# A helical minibinder against an HVO-0163 domain protein

The binder covered a largely helical surface of its target, the HVO-0163 N-terminal HTH domain-containing protein from Nitrososphaerota. This surface comprised a nonpolar stripe along the C-terminal helix and a neighboring patch of arginines and lysines.

Target sequence: MSSNQEIIKKLVGKHPGLRFHEIKKETKLANGTLQHHLGQLEKSNNLKARYIDTIPRYYTTDLEDTSQVILLRLRQRTTSRIIKSLLKNECQTFGQLVKFSKKSPGTVSIYKNMLLDDNIIVGDTNSCDCTKGIANTAIKYRLVAPGKVRALVEEYGKSTLRQSADNLADIFLSLR

Starting binder, 77 residues: SMLLEAYKALKILKKYPSSPKRDFLLDKVEQLMDLIEFFEDSPNASEDYELRRYLSDVVEMMKEAVEKFVEEYKANN

A model of the two together, with the target as the first chain:
């Protein structure tokens, strides 16, 4: 593994979920050079690319797959809102997910199902004991591992915030 | 506060009719509001003065973009 590949691997390990542009900015490598090294790191199973639509985000393979997926979903707006809401209010019906995410029911249904498929949340009539006017027969949703989600937010939250802030800064500067 | 400034910008944009540029900018202001809320709710992040100052700079960039949108709208209408 080249010294550039070691640098990239260390960078992605410290900041899970970086995109190509962000890695390029920090390493100052040319596009072709970076593309080559990322390809080699994926081939050697040192990095894994995970996609939101067509945009890859990179993770070191020593991070657990479940942790990688949680961090990926925290970078998506709707899934992130659902996850954060469930950190604050552990037990929610679908109607409460819609209310707190401020998205349409159709949109929430898609992303709630994505989180169910990821095993980040679970939902059934017995997922949690709720006494706050929620009917016993209503499906209730909770995080599978709220402690793990909190730990990942605590460890990698600043990296995620900084990256999101950089993206918004670039956008606002281009518009003024 | 940063959140209050972003909320004011959101209210300004909502006074204008829907358009691709207005809707894009409004979406990005909402994303900034979500980011600020996440920052304030993160104990180790919210205590980081450098990160807080950077987020404050992003809020100022947002305000400038909204102001330019308003000026361009008035110039064309």
């Amino acid at each position: 593994m080249s010294s550039n590949q070691e640098i990239i691997k260390k960078l992605v390990g410290k900041h899970p979920g970086l995109r190509f542009h962000e890695i390029k900015k920090e390493t100052k490598l040319a596009n072709g050079t970076l593309q080559h090294h990322l390809g080699q790191l994926e081939k050697s199973n040192n990095l894994k690319a995970r996609y939101i639509d067509t945009i890859p985000r990179y993770y070191t393979t020593d991070l657990e797959d479940t942790s990688q997926v949680i961090l990926l979903r925290l970078r998506q707006r709707t899934t992130s809102r659902i996850i954060k809401s469930l950190l604050k209010n552990e037990c929610q019906t679908f109607g409460q997910l819609v209310k707190f995410s401020k998205k349409s029911p159709g949109t929430v249904s898609i992303y709630k199902n994505m989180l169910l498929d990821d095993n980040i949340i679970v939902g059934d009539t017995n997922s949690c004991d709720c006494t706050k006017g929620i009917a016993n027969t209503a499906i209730k949703y909770r995080l599978v591992a709220p402690g793990k989600v909190r730990a990942l937010v605590e460890e990698y939250g600043k990296s995620t915030l900084r990256q999101s802030a950089d993206n918004l800064a670039d956008i606002f500067l281009s518009l003024r | 506060s940063m959140l209050l400034e972003a909320y004011k910008a959101l209210k300004i944009l909502k006074k204008y009719p829907s358009s691709p540029k207005r809707d894009f900018l409004l979406d990005k202001v909402e994303q900034l509001m979500d980011l600020i809320e996440f920052f304030e709710d993160s104990p180790n992040a919210s205590e980081d003065y450098e990160l807080r100052r950077y987020l404050s700079d992003v809020v100022e960039m947002m305000k400038e973009a909204v102001e330019k949108f308003v000026e361009e709208y008035k110039a064309n209408n």

The binder's second helix laid F24, L35 and F38 along the stripe and turned acidic side chains toward target R77, R81 and K88. Its third helix followed the target from K158 to the terminal R176.

All structures and binding outcomes described here came from computational prediction, and none was measured. Each mutant carried one or more swaps and was compared with the current lead, the best design up to that point.

## The polar borders

Changing D to S at binder position 27 left predicted binding about the same. The aspartate had formed a salt bridge with target R77, whereas serine found no steady partner. Binder E30 and D34 also paired with that arginine, which may have made this bridge dispensable. The starting design remained the current lead.

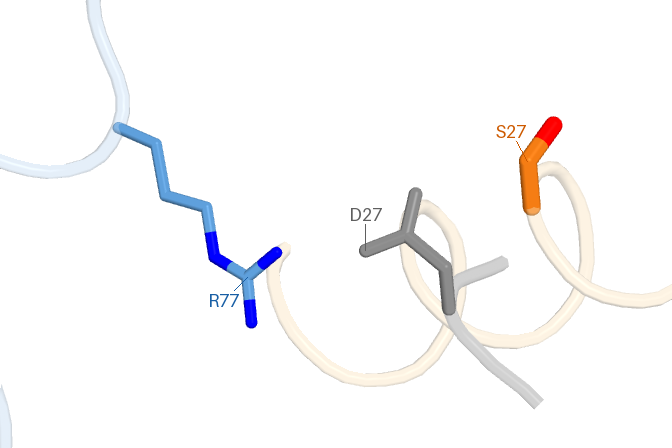
D to S at position 27 beside target R77, with the old side chain gray, the new one orange and the target residue blue. These views use one predicted model apiece and draw its polar contacts as dashes; some don't hold up in repeat predictions, and the text doesn't count them.

The predicted effect of K to I at position 68 was neutral, and the swap was not kept. Isoleucine still lay against target R176 but could not reproduce the lysine's hydrogen bond to its backbone. Elsewhere, binder L55 reached target L161 while several other contacts lapsed.

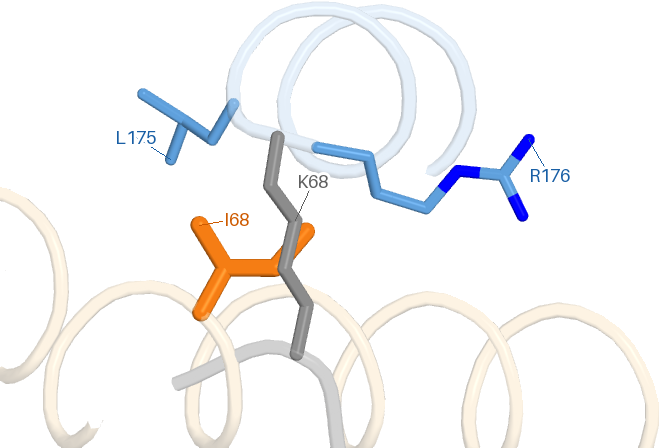
K to I at position 68, near target L175 and R176.

Swapping Q to E at position 31 gave a predicted gain. The glutamine, on the second helix, had only grazed target R77 and L168, while the glutamate settled against L168. Its negative charge may also have suited the nearby arginine. This mutant became the current lead.

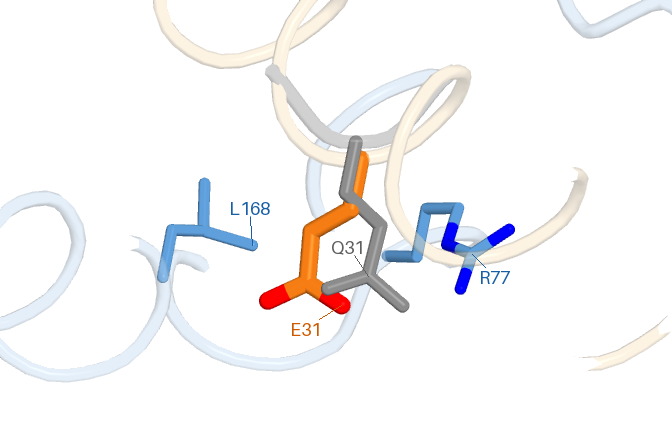
Q to E at position 31, with target R77 and L168.

## The target helix and the binder's connecting loop

A mutant combining V to Y at position 29 with S to I at position 42 had a positive predicted effect. Position 29 gave up a faint contact with target F172. In the loop, serine had scarcely reached target V153, but isoleucine fitted against V153, G157 and L161. Covering this nonpolar patch was a plausible source of the gain, although neither swap was tested alone. Both were carried forward.

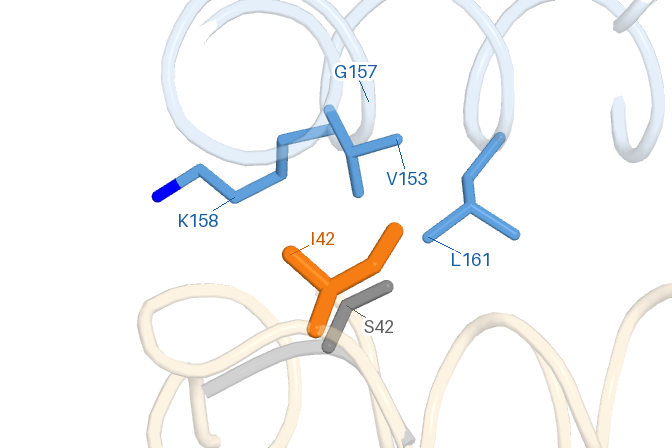
S to I at position 42, facing target V153, G157, K158 and L161.

Together, D to S at position 48 and M to W at position 62 produced no clear predicted change. Serine surrendered a salt bridge to target K158, and tryptophan rested on target F172 as methionine had. New bridges from binder E30 to target R81 and K103 may have offset the lost one. Neither swap was retained.

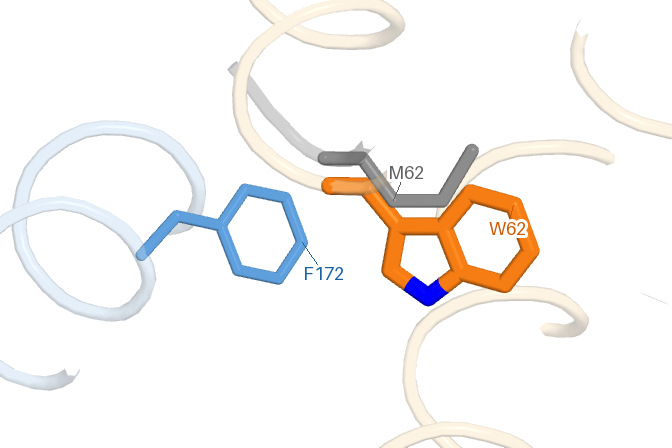
M to W at position 62, next to target F172.

Pairing D to E at position 27 with Y to N at position 54 brought a predicted loss, and the current lead stood. The tyrosine had lain across target R162 and A165 and hydrogen bonded to D166, whereas the shorter asparagine only brushed R162. Binder positions 27 and 31 also lost their salt bridges to target R77, so either region could have contributed.

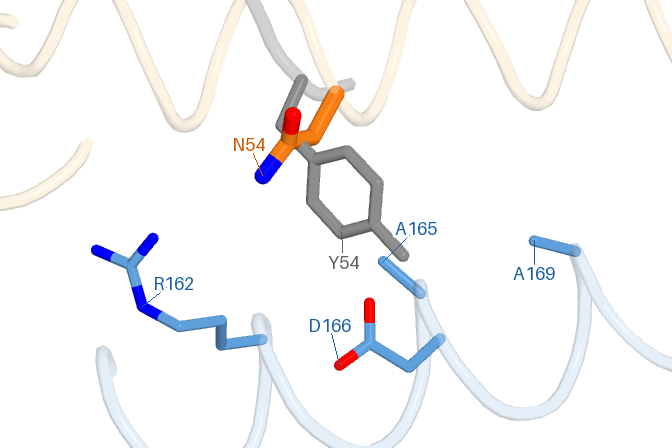
Y to N at position 54, opposite target R162, A165, D166 and A169.

With P to E at position 43, predicted binding was essentially unchanged. Neither residue made steady contact with the target from this loop position, so the added charge apparently had little to act on. The proline stayed.

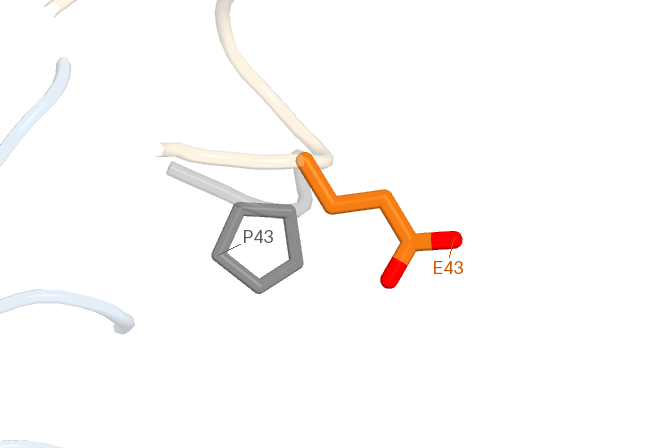
P to E at position 43, with no target residue near enough to be drawn.

The swap of V to I at position 58 was neutral in the prediction and was not adopted. Both side chains touched target A169 and F172, with isoleucine exchanging L168 for A165. This part of the stripe seemed to accommodate an extra carbon without rewarding it.

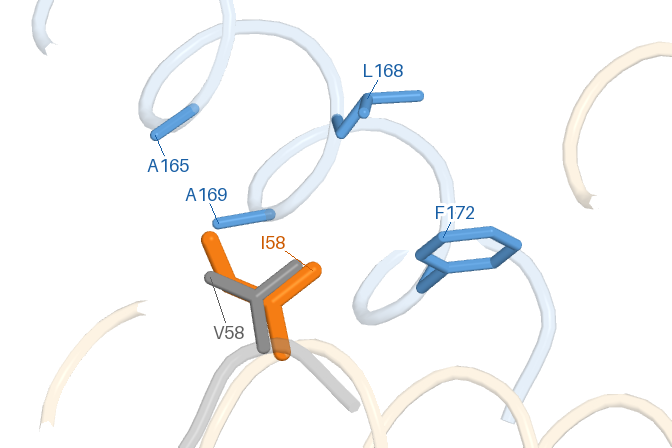
V to I at position 58, among target A165, L168, A169 and F172.

## The basic patch and the target's C terminus

The next mutant joined L to Y at position 10, D to I at position 41 and M to L at position 62, for a predicted gain. Position 10 had no steady target contact before or after, and position 62 stayed against target F172. Position 41 traded a salt bridge with target K88 for packing against K84, whose long hydrocarbon stem can support a nonpolar neighbor. The backbone of binder D34 also gained a hydrogen bond to K84, and binder E30 gained a bridge to target R81. No swap could be credited individually, and all three entered the current lead.

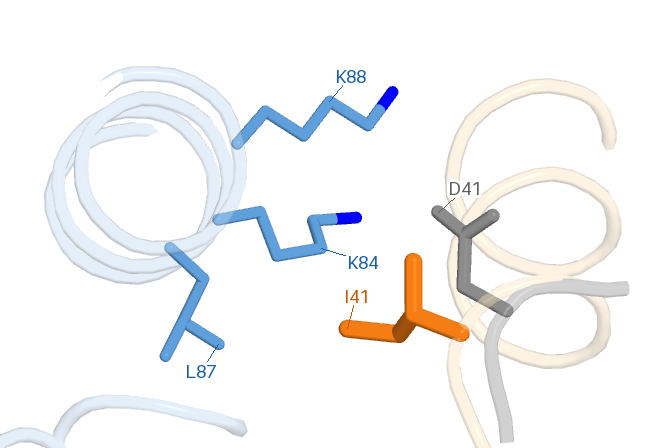
D to I at position 41, beside target K84, L87 and K88.

For K to E at position 28, A to L at position 65 and K to E at position 68, the predicted effect was strongly negative. Binder E28 kept target L168 and F172 but no longer reached I171. Binder E68 formed a salt bridge with target R176, yet lost the hydrogen bonds to the backbone of L175 and R176, which a carboxylate cannot donate. These losses may have outweighed the fuller packing of binder L65 against target F172, L175 and R176. The mutant was discarded.

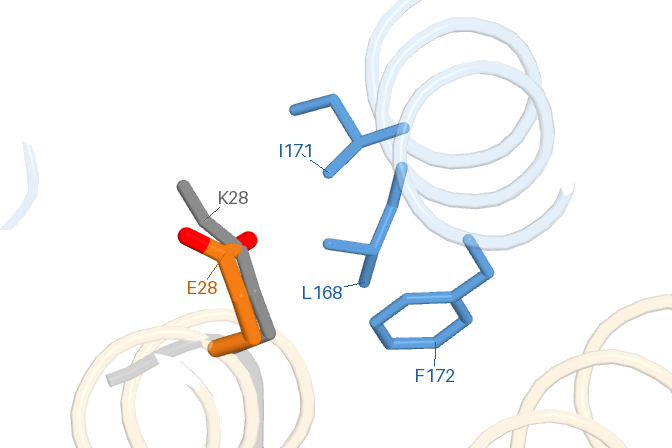
K to E at position 28, with target L168, I171 and F172.

Combining K to E at position 21 with E to L at position 30 caused a large predicted loss. Binder E30 had formed salt bridges with target R77, R81 and K103, while leucine merely skimmed R77. Removing an acid from this positive cluster was probably costly, though position 21 also lost its contact with target L175. Neither swap was kept.

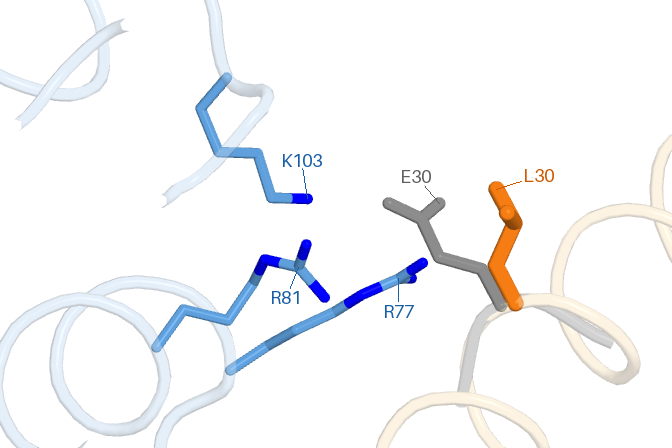
E to L at position 30, facing target R77, R81 and K103.

## The surface around target F172

On its own, L to E at position 62 made little predicted difference, and leucine remained. Glutamate still leaned on target F172, presumably through its methylene groups, and binder E64 gained a salt bridge to target R176. Tolerance of a charge suggested that position 62 was partly exposed to solvent.

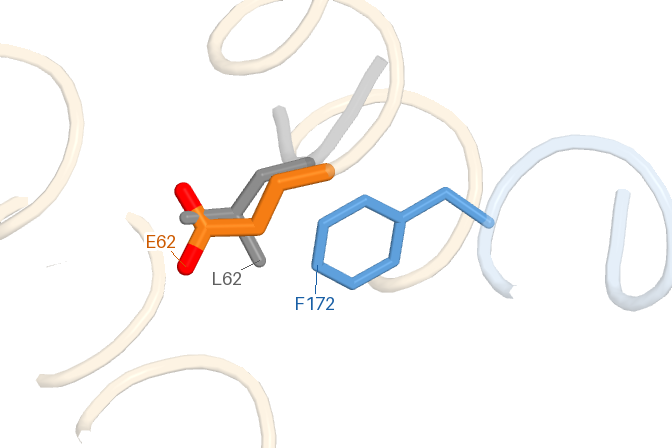
L to E at position 62, alongside target F172.

Changing V to A at position 58 led to a predicted loss. In the current lead, valine lay against target F172, whereas alanine reached only A169. One helical turn away, binder Y54 lost its contact with target A165 and its hydrogen bond to D166. Since isoleucine had been tolerated, the site appeared to need more bulk than a methyl group, and valine was retained.

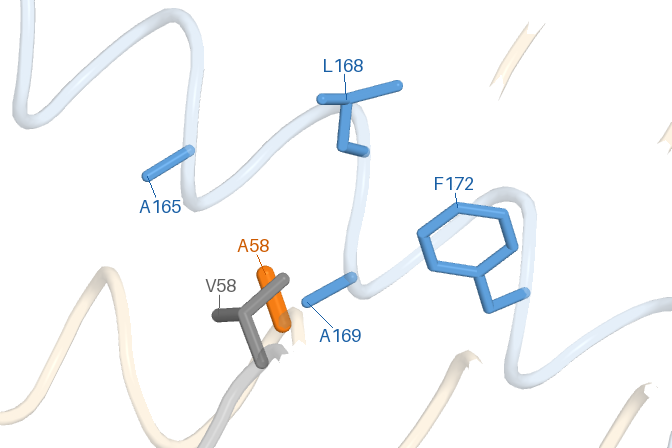
V to A at position 58, near target A165, L168, A169 and F172.

A swap of A to I at position 65 yielded neither a predicted gain nor a loss. Alanine had hardly touched target F172 and L175, while isoleucine packed against both and against R176. The added contacts did not explain the flat result, and the current lead was unchanged.

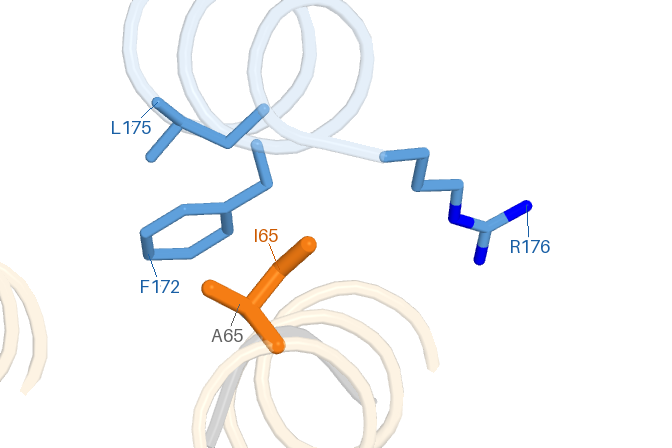
A to I at position 65, with target F172, L175 and R176.

## The stretch from target V153 to A169

The predicted effect of L to V at position 35, A to N at position 45 and Y to F at position 54 was negative. Valine held target L161 but fell short of S164 and A165, and asparagine lost a marginal contact with target K158. Phenylalanine preserved the ring's packing but lacked the hydroxyl that had bonded to target D166. Both the thinner packing at position 35 and the missing bond could have mattered. The mutant was set aside.

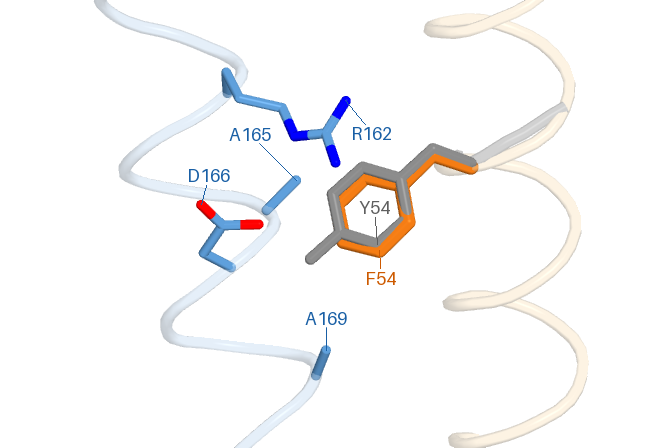
Y to F at position 54, beside target R162, A165, D166 and A169.

A mutant carrying I to F at position 42, Y to W at position 54 and K to V at position 68 showed a large predicted loss and was dropped. Binder F42 retained most of the isoleucine's partners but not target K158. Binder W54 still hydrogen bonded to target D166, although its packing moved from A165 to A169. Valine lost the lysine's bonds to the backbone of target L175 and R176. Because isoleucine at position 68 had been neutral earlier, removal of the lysine was an uncertain explanation, and the larger rings may have fitted poorly.

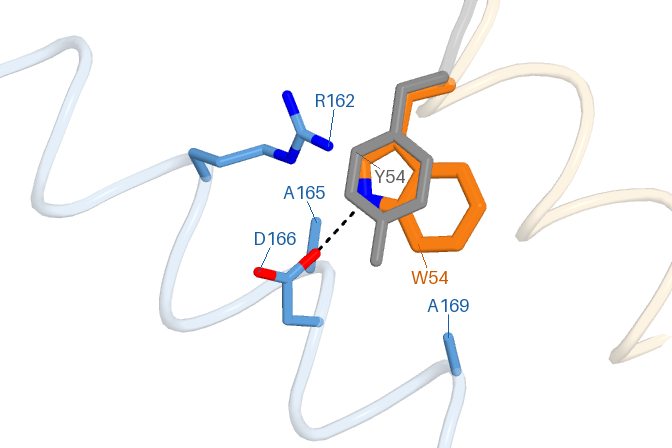
Y to W at position 54, facing target R162, A165, D166 and A169.

Introducing K to I at position 21, L to A at position 51 and Y to D at position 54 resulted in a predicted loss. Binder I21 made only glancing contact with target L175, and binder A51 gave up the leucine's packing against target K158 and L161. Aspartate formed a salt bridge with target R162 in place of the tyrosine's packing and hydrogen bond. The new charge pair apparently could not repay the combined losses, so the current lead stood.

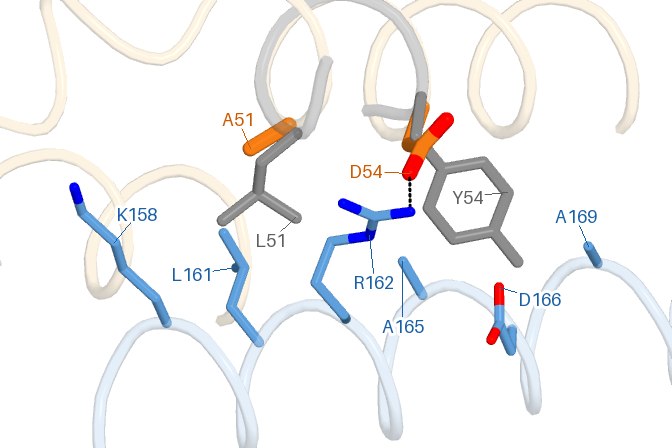
Y to D at position 54 and L to A at position 51, with target K158, L161, R162, A165, D166 and A169.

When L to Y at position 25, N to T at position 44 and L to M at position 62 were combined, the predicted effect was negative. Tyrosine made fuller contact with target L175, and methionine stayed on target F172. Binder N44, however, had rested against target K158 and bonded to it through its own backbone, whereas threonine only grazed E154 and K158. Binder I42 also lost K158, which suggested a disturbed loop without isolating the cause. These swaps were not kept.

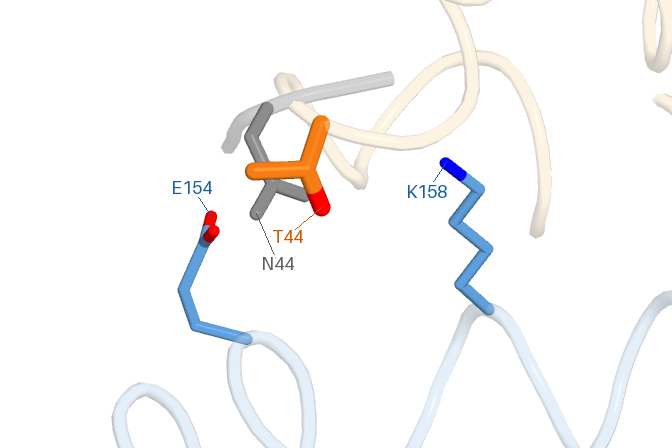
N to T at position 44, near target E154 and K158.

## The interface as a whole

The best design was the mutant that added Y10, I41 and L62 to the previously retained E31, Y29 and I42. It showed a large predicted gain over the start, and its interface was modelled with confidence.

Best binder sequence: SMLLEAYKAYKILKKYPSSPKRDFLLDKYEELMDLIEFFEIIPNASEDYELRRYLSDVVEMLKEAVEKFVEEYKANN

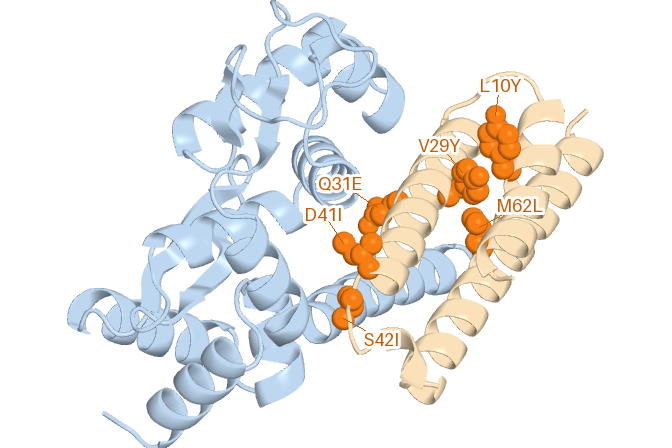
The whole final complex, with the target pale blue, the binder pale orange and the side chains that differ from the start as orange spheres.

Along the target's C-terminal helix, the predictions favored broad nonpolar coverage. Binder L35, F38, F39, I42, L51 and L55 surrounded target L161, while binder F24, K28, V58 and M61 covered the region around target I171 and F172. Several of these were never varied, so their roles rested on modelled contacts alone. Position 58 suited valine or isoleucine. Position 54 did best with tyrosine, which offered both a ring and a hydrogen bond to target D166, although every replacement came with other swaps.

At the basic patch, the predictions favored acids at binder positions 30 and 31, alongside the unvaried D34, with I41 resting on target K84. Binder K21 and K68 held the target's C-terminal end, and binder N44 tied the loop to target K158. Positions 27, 43, 62, 65 and 68 each tolerated a single swap without benefit. The predictions argued against shrinking position 58 and, less directly, against combinations that removed the acid at 30, reversed the lysine charges at 21, 28 and 68, shortened the side chains at 35, 51 and 54, or enlarged those at 42 and 54.